Engineer: How does an antibody grip a surface where hydrophobic side chains sit among polar groups and exposed backbone? This site spans strands and loops of a bacterial VOC domain-containing protein.

The target sequence is: MKFTLVGMAVAAESPAASAAWFAEHFGFVVGVDLGWYVNTQHAEHPNLSLDFVQRDHASWPAVTRGRTVAGTLLAFLVADVDAEFARLSAAGLEVVLPPVTEPWGQRRFQLAGPDGLLVEVLQAVAPDPQWLAENGLGA

The starting Fv, numbered sequentially along each chain, is: VH: QVQLVQSGAEVKKPGASVKVSCKAFGYPFLLYYIHWVRQAPGQGLEWVGWITTNDGATNYAQKFQGRVTMTRDTSISTAYMELSRLRSDDTAVYYCARSQETFYGFHILDYWGQGTMVTVSS VL: DIQMTQSPSSVSASVGDRVTIACRASQSISIWVNWYQQRPGKAPQLLIYAANRLQSGVPSRFSGSGSGTDFTLTINSLQPEDFATYYCQQGQSLPLTFGGGTKLEIK

Predicted structure:
Amino acid sequence: MKFTLVGMAVAAESPAASAAWFAEHFGFVVGVDLGWYVNTQHAEHPNLSLDFVQRDHASWPAVTRGRTVAGTLLAFLVADVDAEFARLSAAGLEVVLPPVTEPWGQRRFQLAGPDGLLVEVLQAVAPDPQWLAENGLGA
Amino acid sequence: QVQLVQSGAEVKKPGASVKVSCKAFGYPFLLYYIHWVRQAPGQGLEWVGWITTNDGATNYAQKFQGRVTMTRDTSISTAYMELSRLRSDDTAVYYCARSQETFYGFHILDYWGQGTMVTVSS
Amino acid sequence: DIQMTQSPSSVSASVGDRVTIACRASQSISIWVNWYQQRPGKAPQLLIYAANRLQSGVPSRFSGSGSGTDFTLTINSLQPEDFATYYCQQGQSLPLTFGGGTKLEIK
């Protein structure tokens, strides 16, 4: 499959408010705003879009209208997860998982995003050698 | 402060080629297509084609196919349009304009360059 | 190709008047019409996108409406700076096509 753009449409109570949240805190750029639909993109990732669609809008199939975001996590791999935590927590964002180093080789934290969307920020770190051994990945 | 700045006016003879530049300022160049639109004196607007700034893919209006080439240099945020085998009815102001590639709202030309007058006379 | 038919080709009006400009597409373009203003000697400027959305910085006296094939641009309480040429444009498919323009002149 060839494509020029890949993106995700996220159900939102207020598309403009959700887009502004990502623009202010994660460096996204707000693009087209149709009211019920707001596009965002990131200058360093030109083939990706993060779009917000009003959750009751008729562009959703009837069976899915009015639902909040569930079972979805948006993750950002960054160079310095602790610097991002300091910045985002100082900005007052709601932390649902404080920074923790996972044995599989990630240091990560999670925030409550708009409309039930979980947002994770993580950094690759060396895995725990004991965890690797216990899971048959050592050597 | 989105801005598109075009190269200066050109006077050409029939059969020659012209290359017009369009330099982008104040926005992420790779997120937008660059379109070229021309306007003959006293006439309306005519779409020439576009280029994706990301990978350089192009689409040209049929009447210009084979005579127009659109390119870009991402290192200096600049798009180019070259029109060959010029004839007197190519005399026009040539505009560049941007549109964002999105799933909705395709081909909204939200900012335009100042225009480049190309005059083709014998 | 989608043809855009714009009417009238010219309008004479006074400051303070209300003016309506029509645009018809040769096939349905849903809401994907844009409107541009061109002052003499200047590049076009976006006024309205997606039929009825005002571009940032455009005065609220400008409005757009319509869907499908029939669209209108309305200017309430004309100001001296509004005397210009107006173009509609379909943004649904390539090649992009424009209406023939409407020249708005001082009466």
């Amino acid at each position: 499959m060839k494509f020029t753009l890949v993106g995700m449409a996220v159900a939102a109570e207020s598309p403009a408010a959700s887009a502004a949240w990502f623009a202010e805190h994660f460096g996204f750029v707000v693009g087209v705003d149709l009211g019920w639909y707001v596009n965002t993109q990131h200058a360093e990732h030109p083939n990706l879009s993060l779009d917000f669609v009003q959750r009751d809008h008729a562009s959703w199939p009837a069976v899915t209208r009015g639902r909040t975001v569930a079972g979805t996590l948006l993750a950002f791999l960054v160079a310095d997860v602790d610097a991002e935590f300091a910045r985002l927590s100082a900005a007052g964002l709601e932390v649902v998982l404080p920074p923790v180093t996972e044995p599989w080789g990630q240091r990560r934290f999670q925030l409550a995003g708009p409309d039930g969307l979980l947002v994770e920020v993580l950094q690759a770190v060396a895995p725990d050698p004991q965890w690797l051994a216990e899971n048959g990945l050592g050597a | 402060q989105v801005q598109l700045v075009q190269s200066g006016a050109e006077v050409k003879k029939p059969g020659a080629s012209v290359k017009v530049s369009c330099k982008a300022f104040g926005y992420p160049f790779l997120l937008y297509y660059i379109h070229w639109v021309r306007q003959a004196p006293g006439q309306g607007l005519e779409w020439v084609g576009w280029i994706t700034t990301n990978d350089g893919a192009t689409n040209y209006a049929q009447k210009f196919q084979g005579r127009v080439t659109m390119t870009r240099d991402t290192s200096i945020s600049t798009a180019y349009m070259e029109l060959s085998r010029l004839r007197s009815d190519d005399t026009a102001v040539y505009y560049c304009a941007r549109s964002q590639e999105t799933f909705y709202g395709f081909h909204i030309l939200d900012y335009w360059g100042q225009g480049t007058m190309v005059t083709v006379s014998s | 190709d989608i043809q855009m038919t714009q009417s009238p080709s010219s309008v004479s009006a006074s400051v303070g008047d209300r003016v309506t400009i029509a645009c018809r597409a040769s096939q349905s373009i849903s809401i994907w019409v844009n409107w541009y203003q061109q002052r003499p000697g200047k590049a076009p400027q976006l006024l309205i996108y997606a039929a009825n959305r005002l571009q940032s910085g455009v005065p609220s006296r400008f409005s757009g409406s319509g869907s499908g094939t029939d669209f209108t641009l309305t200017i309430n309480s004309l100001q001296p700076e509004d005397f210009a040429t107006y173009y509609c444009q379909q943004g649904q498919s390539l090649p992009l096509t424009f209406g023939g323009g409407t020249k708005l002149e001082i009466k």

Analyst: It has to cover nonpolar surface while finding partners for the polar groups it buries. All structures and binding effects here are computed, so experiments might show something different.

Engineer: What happens with VH Q100W, in CDR-H3?

Analyst: It is predicted to destabilize the complex. Glutamine hydrogen-bonds to target N39, Q41 and the backbone of V32. Tryptophan cannot be placed reliably, perhaps because its rigid ring fits poorly among those polar groups.

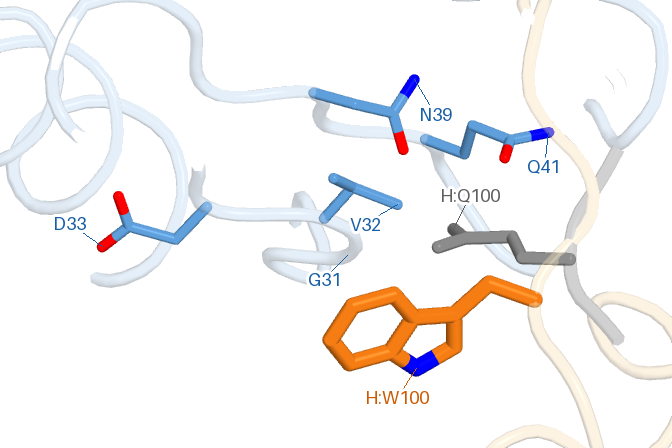
VH Q100W, with the old side chain gray, the new one orange, and target residues including V32, N39 and Q41 blue. The close-ups each come from a single predicted structure, whose polar contacts are dashed; the text goes by what most predictions agree on, which may be fewer bonds.

Engineer: And VL Y49N, in the framework?

Analyst: Destabilization is predicted here too. Tyrosine hydrogen-bonds to the backbone of target D33. The variant's geometry is uncertain, but asparagine is probably too short to reach it.

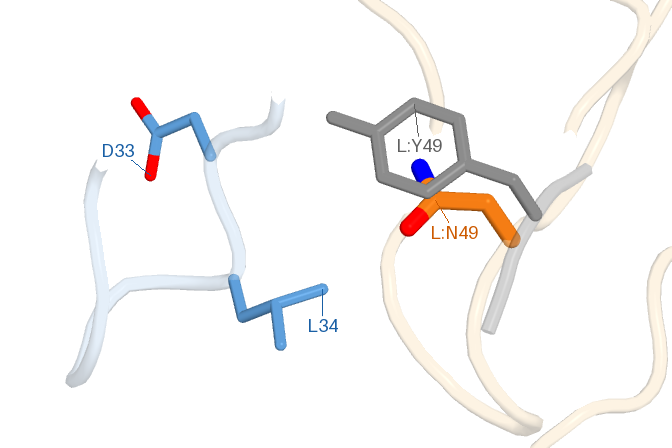
VL Y49N beside target D33 and L34.

Engineer: What about VH Q100R?

Analyst: This mutation is predicted to stabilize the complex, giving the best design so far. Arginine keeps the bonds to target N39 and Q41, trades the V32 backbone bond for those of V29 and V30, and lies against G31 and V32. Its length and multiple hydrogen-bond donors seem to suit these strands. Elsewhere, VH L31 gains contact with target V29, VH N54 with target P46, and VL R53 with the target's L34 backbone.

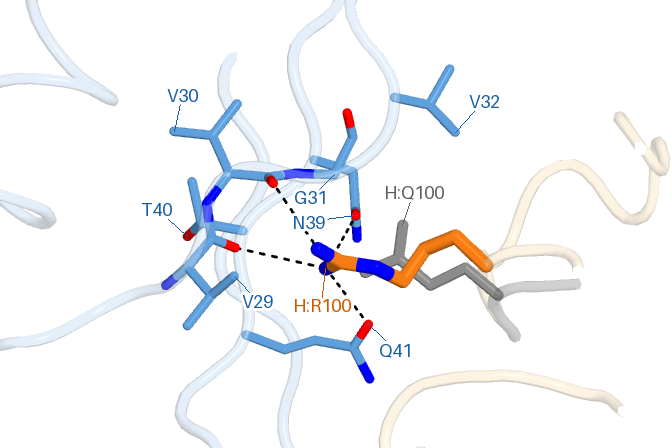
VH Q100R with target V29 through V32, N39 and Q41.

Engineer: With that arginine kept, how does VH L31V fare in CDR-H1?

Analyst: It is predicted to destabilize the complex severely. Leucine nestles against target V29, Q41, A43 and P46. No dependable arrangement emerges for valine, which is shorter and may fail to span that patch.

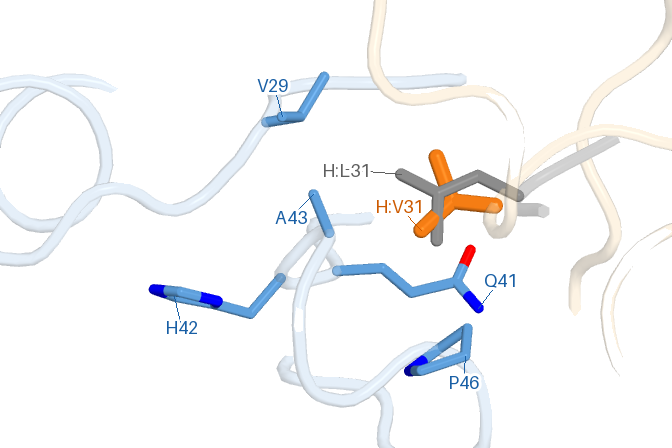
VH L31V near target V29, Q41, A43 and P46.

Engineer: What does the neighboring mutation VH L30W do?

Analyst: The prediction is again a large destabilization. Leucine rests on target P46, whereas tryptophan's placement is unresolved. Its bulk may crowd the target loop.

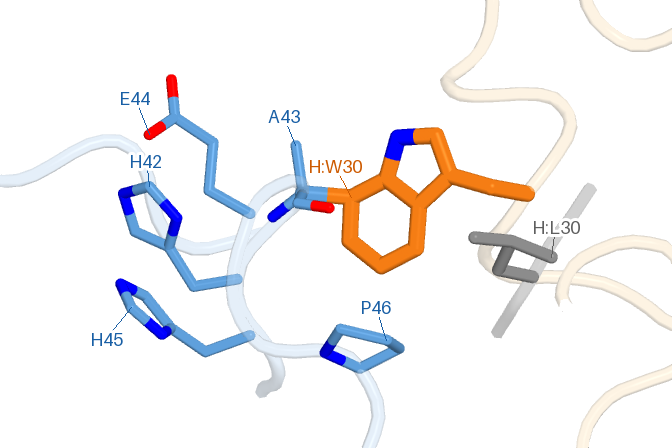
VH L30W beside the target loop from H42 to P46.

Engineer: How about VL R53Q, in CDR-L2?

Analyst: That is predicted to destabilize the complex. Arginine forms a salt bridge with target D33, touches D33 and L34, and hydrogen-bonds to their backbone. Glutamine retains only the packing against L34, suggesting that charge and reach matter here.

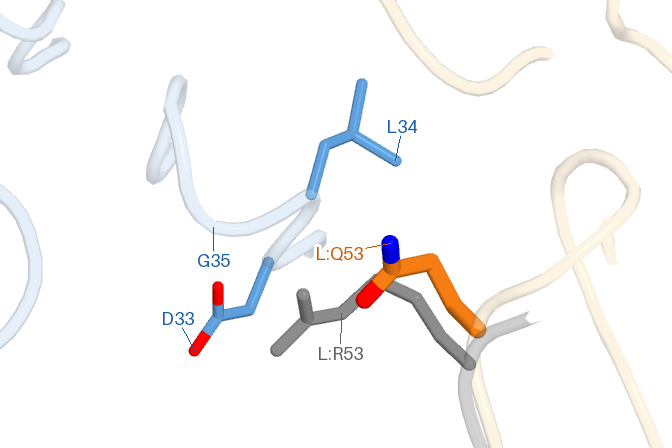
VL R53Q with target D33, L34 and G35.

Engineer: What comes of VH R100K?

Analyst: A less stable complex is predicted. Lysine still touches target G31 and bonds to Q41, but loses V29, V30, V32 and N39, while VH L31 picks up target H42. Positive charge alone apparently cannot replace arginine's broad hydrogen-bonding tip.

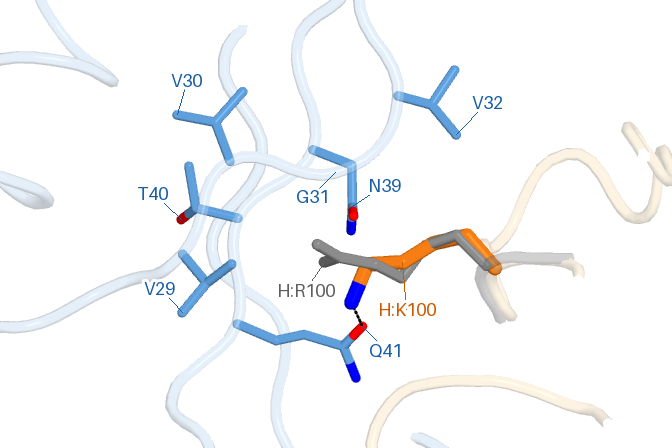
VH R100K with target V29 through V32, N39 and Q41.

Engineer: And VH N54H, in CDR-H2?

Analyst: Predicted stability is essentially unchanged, so asparagine stays. Both side chains lean on target P46, which may explain the tie.

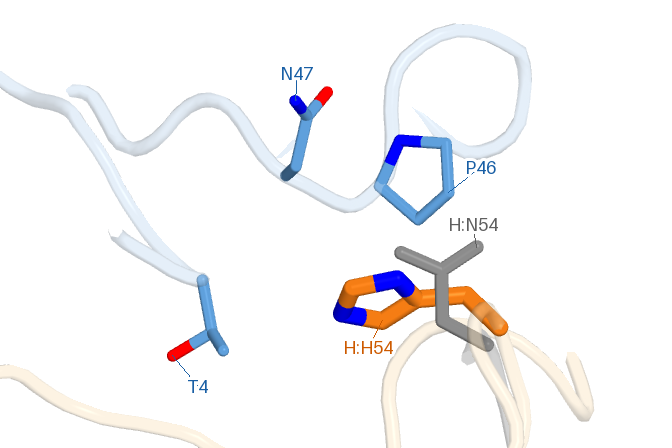
VH N54H near target T4, P46 and N47.

Engineer: How does the trial of VH F103H, in CDR-H3, turn out?

Analyst: Histidine is predicted to destabilize the complex. Phenylalanine covers target L5, V6, G7 and S49. Histidine keeps G7 but shifts toward M8 and D51, hydrogen-bonding to the latter. That bond seems not to repay the lost packing.

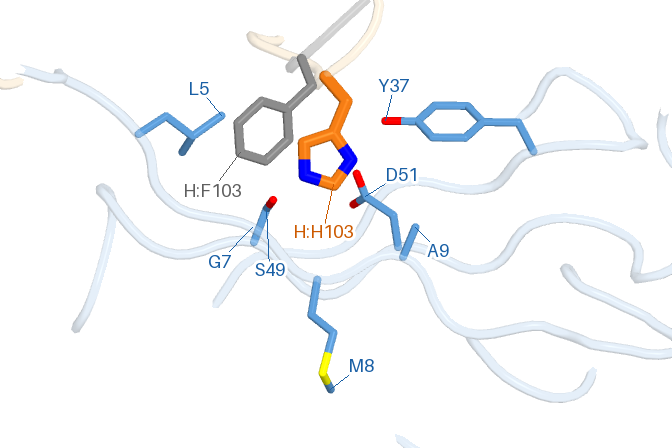
VH F103H with target L5, G7, M8, S49 and D51.

Engineer: And VH F103S?

Analyst: It is also expected to destabilize the complex. Serine bonds to target D51 but gives up all of the ring's packing, again pointing to a need for hydrophobic bulk.

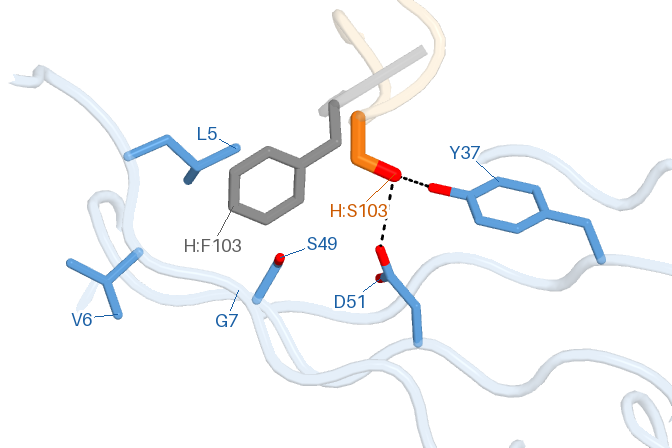
VH F103S with target L5, V6, G7, S49 and D51.

Engineer: What is the effect of VH R100G?

Analyst: Glycine is predicted to destabilize the complex sharply. The resulting structure is uncertain, but no side chain remains to link target V29 and V30 with N39 and Q41. Added loop flexibility could also contribute.

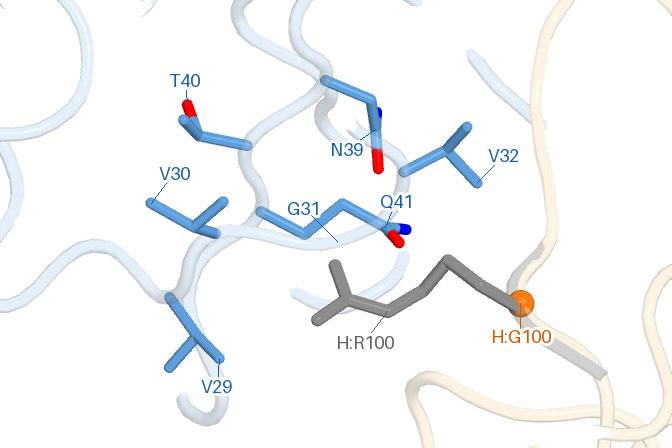
VH R100G near target V29, V30, N39 and Q41.

Engineer: What about VH Y104L, further along CDR-H3?

Analyst: Stabilization is predicted, and the mutation joins VH Q100R in the best design so far. Tyrosine sits against target W36 and Y37, while leucine meets L34 and Y37. A compact aliphatic group may fit this hydrophobic patch better, though the contacts alone do not settle why.

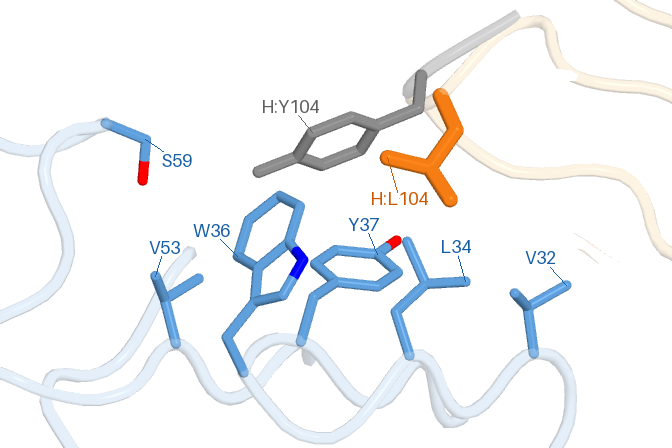
VH Y104L among target V32, L34, W36 and Y37.

Engineer: On that background, what does VH E101R do?

Analyst: It is predicted to stabilize the complex further and is carried forward. Glutamate only grazes target T4, L5, N39 and Q41. Arginine hydrogen-bonds to target N47 and the P46 backbone, plausibly anchoring CDR-H3 to that loop. Neither partner is charged, so the benefit may come from reach and hydrogen-bond donation.

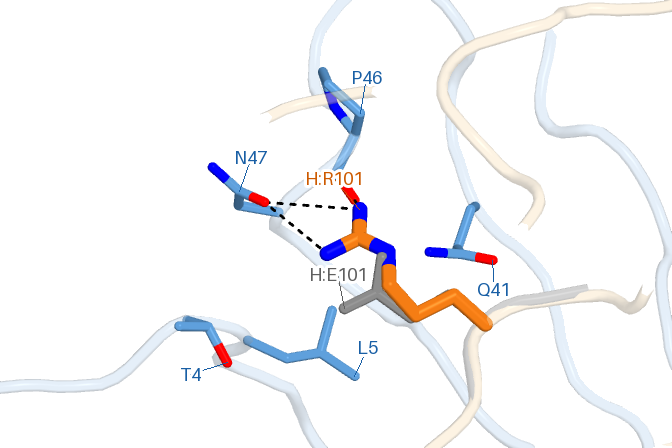
VH E101R with target T4, L5, Q41, P46 and N47.

Engineer: And VH T52D, in CDR-H2?

Analyst: The complex is predicted to be about as stable as before, so threonine remains. Neither residue makes lasting contact with the target. VH R101 loses its bond to target N47, with no evident cost.

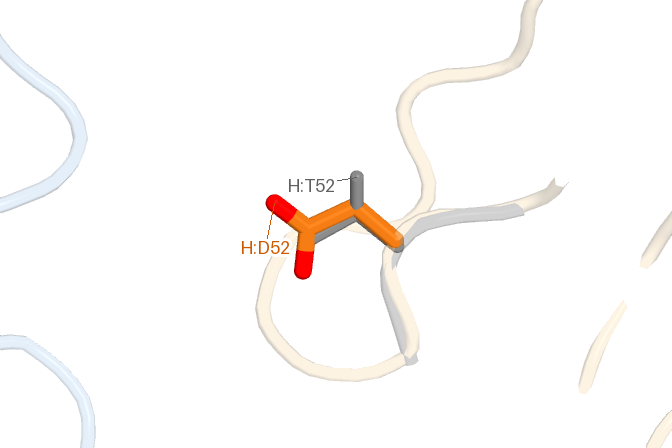
VH T52D, with no target residue close enough to be drawn.

Engineer: Which design comes out best overall?

Analyst: The one combining VH Q100R, E101R and Y104L. It is predicted to form a far more stable complex than the starting design, with a confidently modelled interface.

Its sequence is: VH: QVQLVQSGAEVKKPGASVKVSCKAFGYPFLLYYIHWVRQAPGQGLEWVGWITTNDGATNYAQKFQGRVTMTRDTSISTAYMELSRLRSDDTAVYYCARSRRTFLGFHILDYWGQGTMVTVSS VL: DIQMTQSPSSVSASVGDRVTIACRASQSISIWVNWYQQRPGKAPQLLIYAANRLQSGVPSRFSGSGSGTDFTLTINSLQPEDFATYYCQQGQSLPLTFGGGTKLEIK

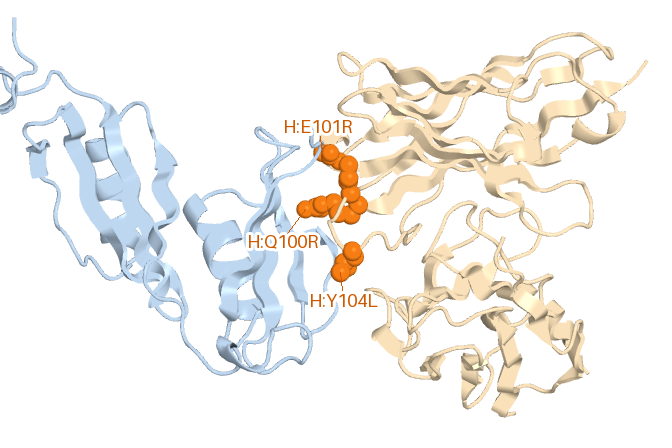
The whole final complex, with the target pale blue, the binder pale orange, and side chains that differ from the start as orange spheres.

Engineer: So what does this target want from a binder?

Analyst: The predictions favor long hydrogen-bond donors that reach its backbone. These are VH R100 across target V29, N39 and Q41, VH R101 at target P46 and N47, and VL Y49 and R53 at target D33, where the arginine adds a salt bridge.

They also favor well-sized hydrophobic groups: VH L30 and L31 around target P46, VH F103 over target L5 through G7, and VH L104 against target L34 and Y37. VH positions 52 and 54 tolerate the mutations tried.

They argue against tryptophan at VH 30 or 100, lysine or glycine at VH 100, shorter side chains at VH 31, VL 49 or VL 53, and trading the packing of VH F103 for a hydrogen bond.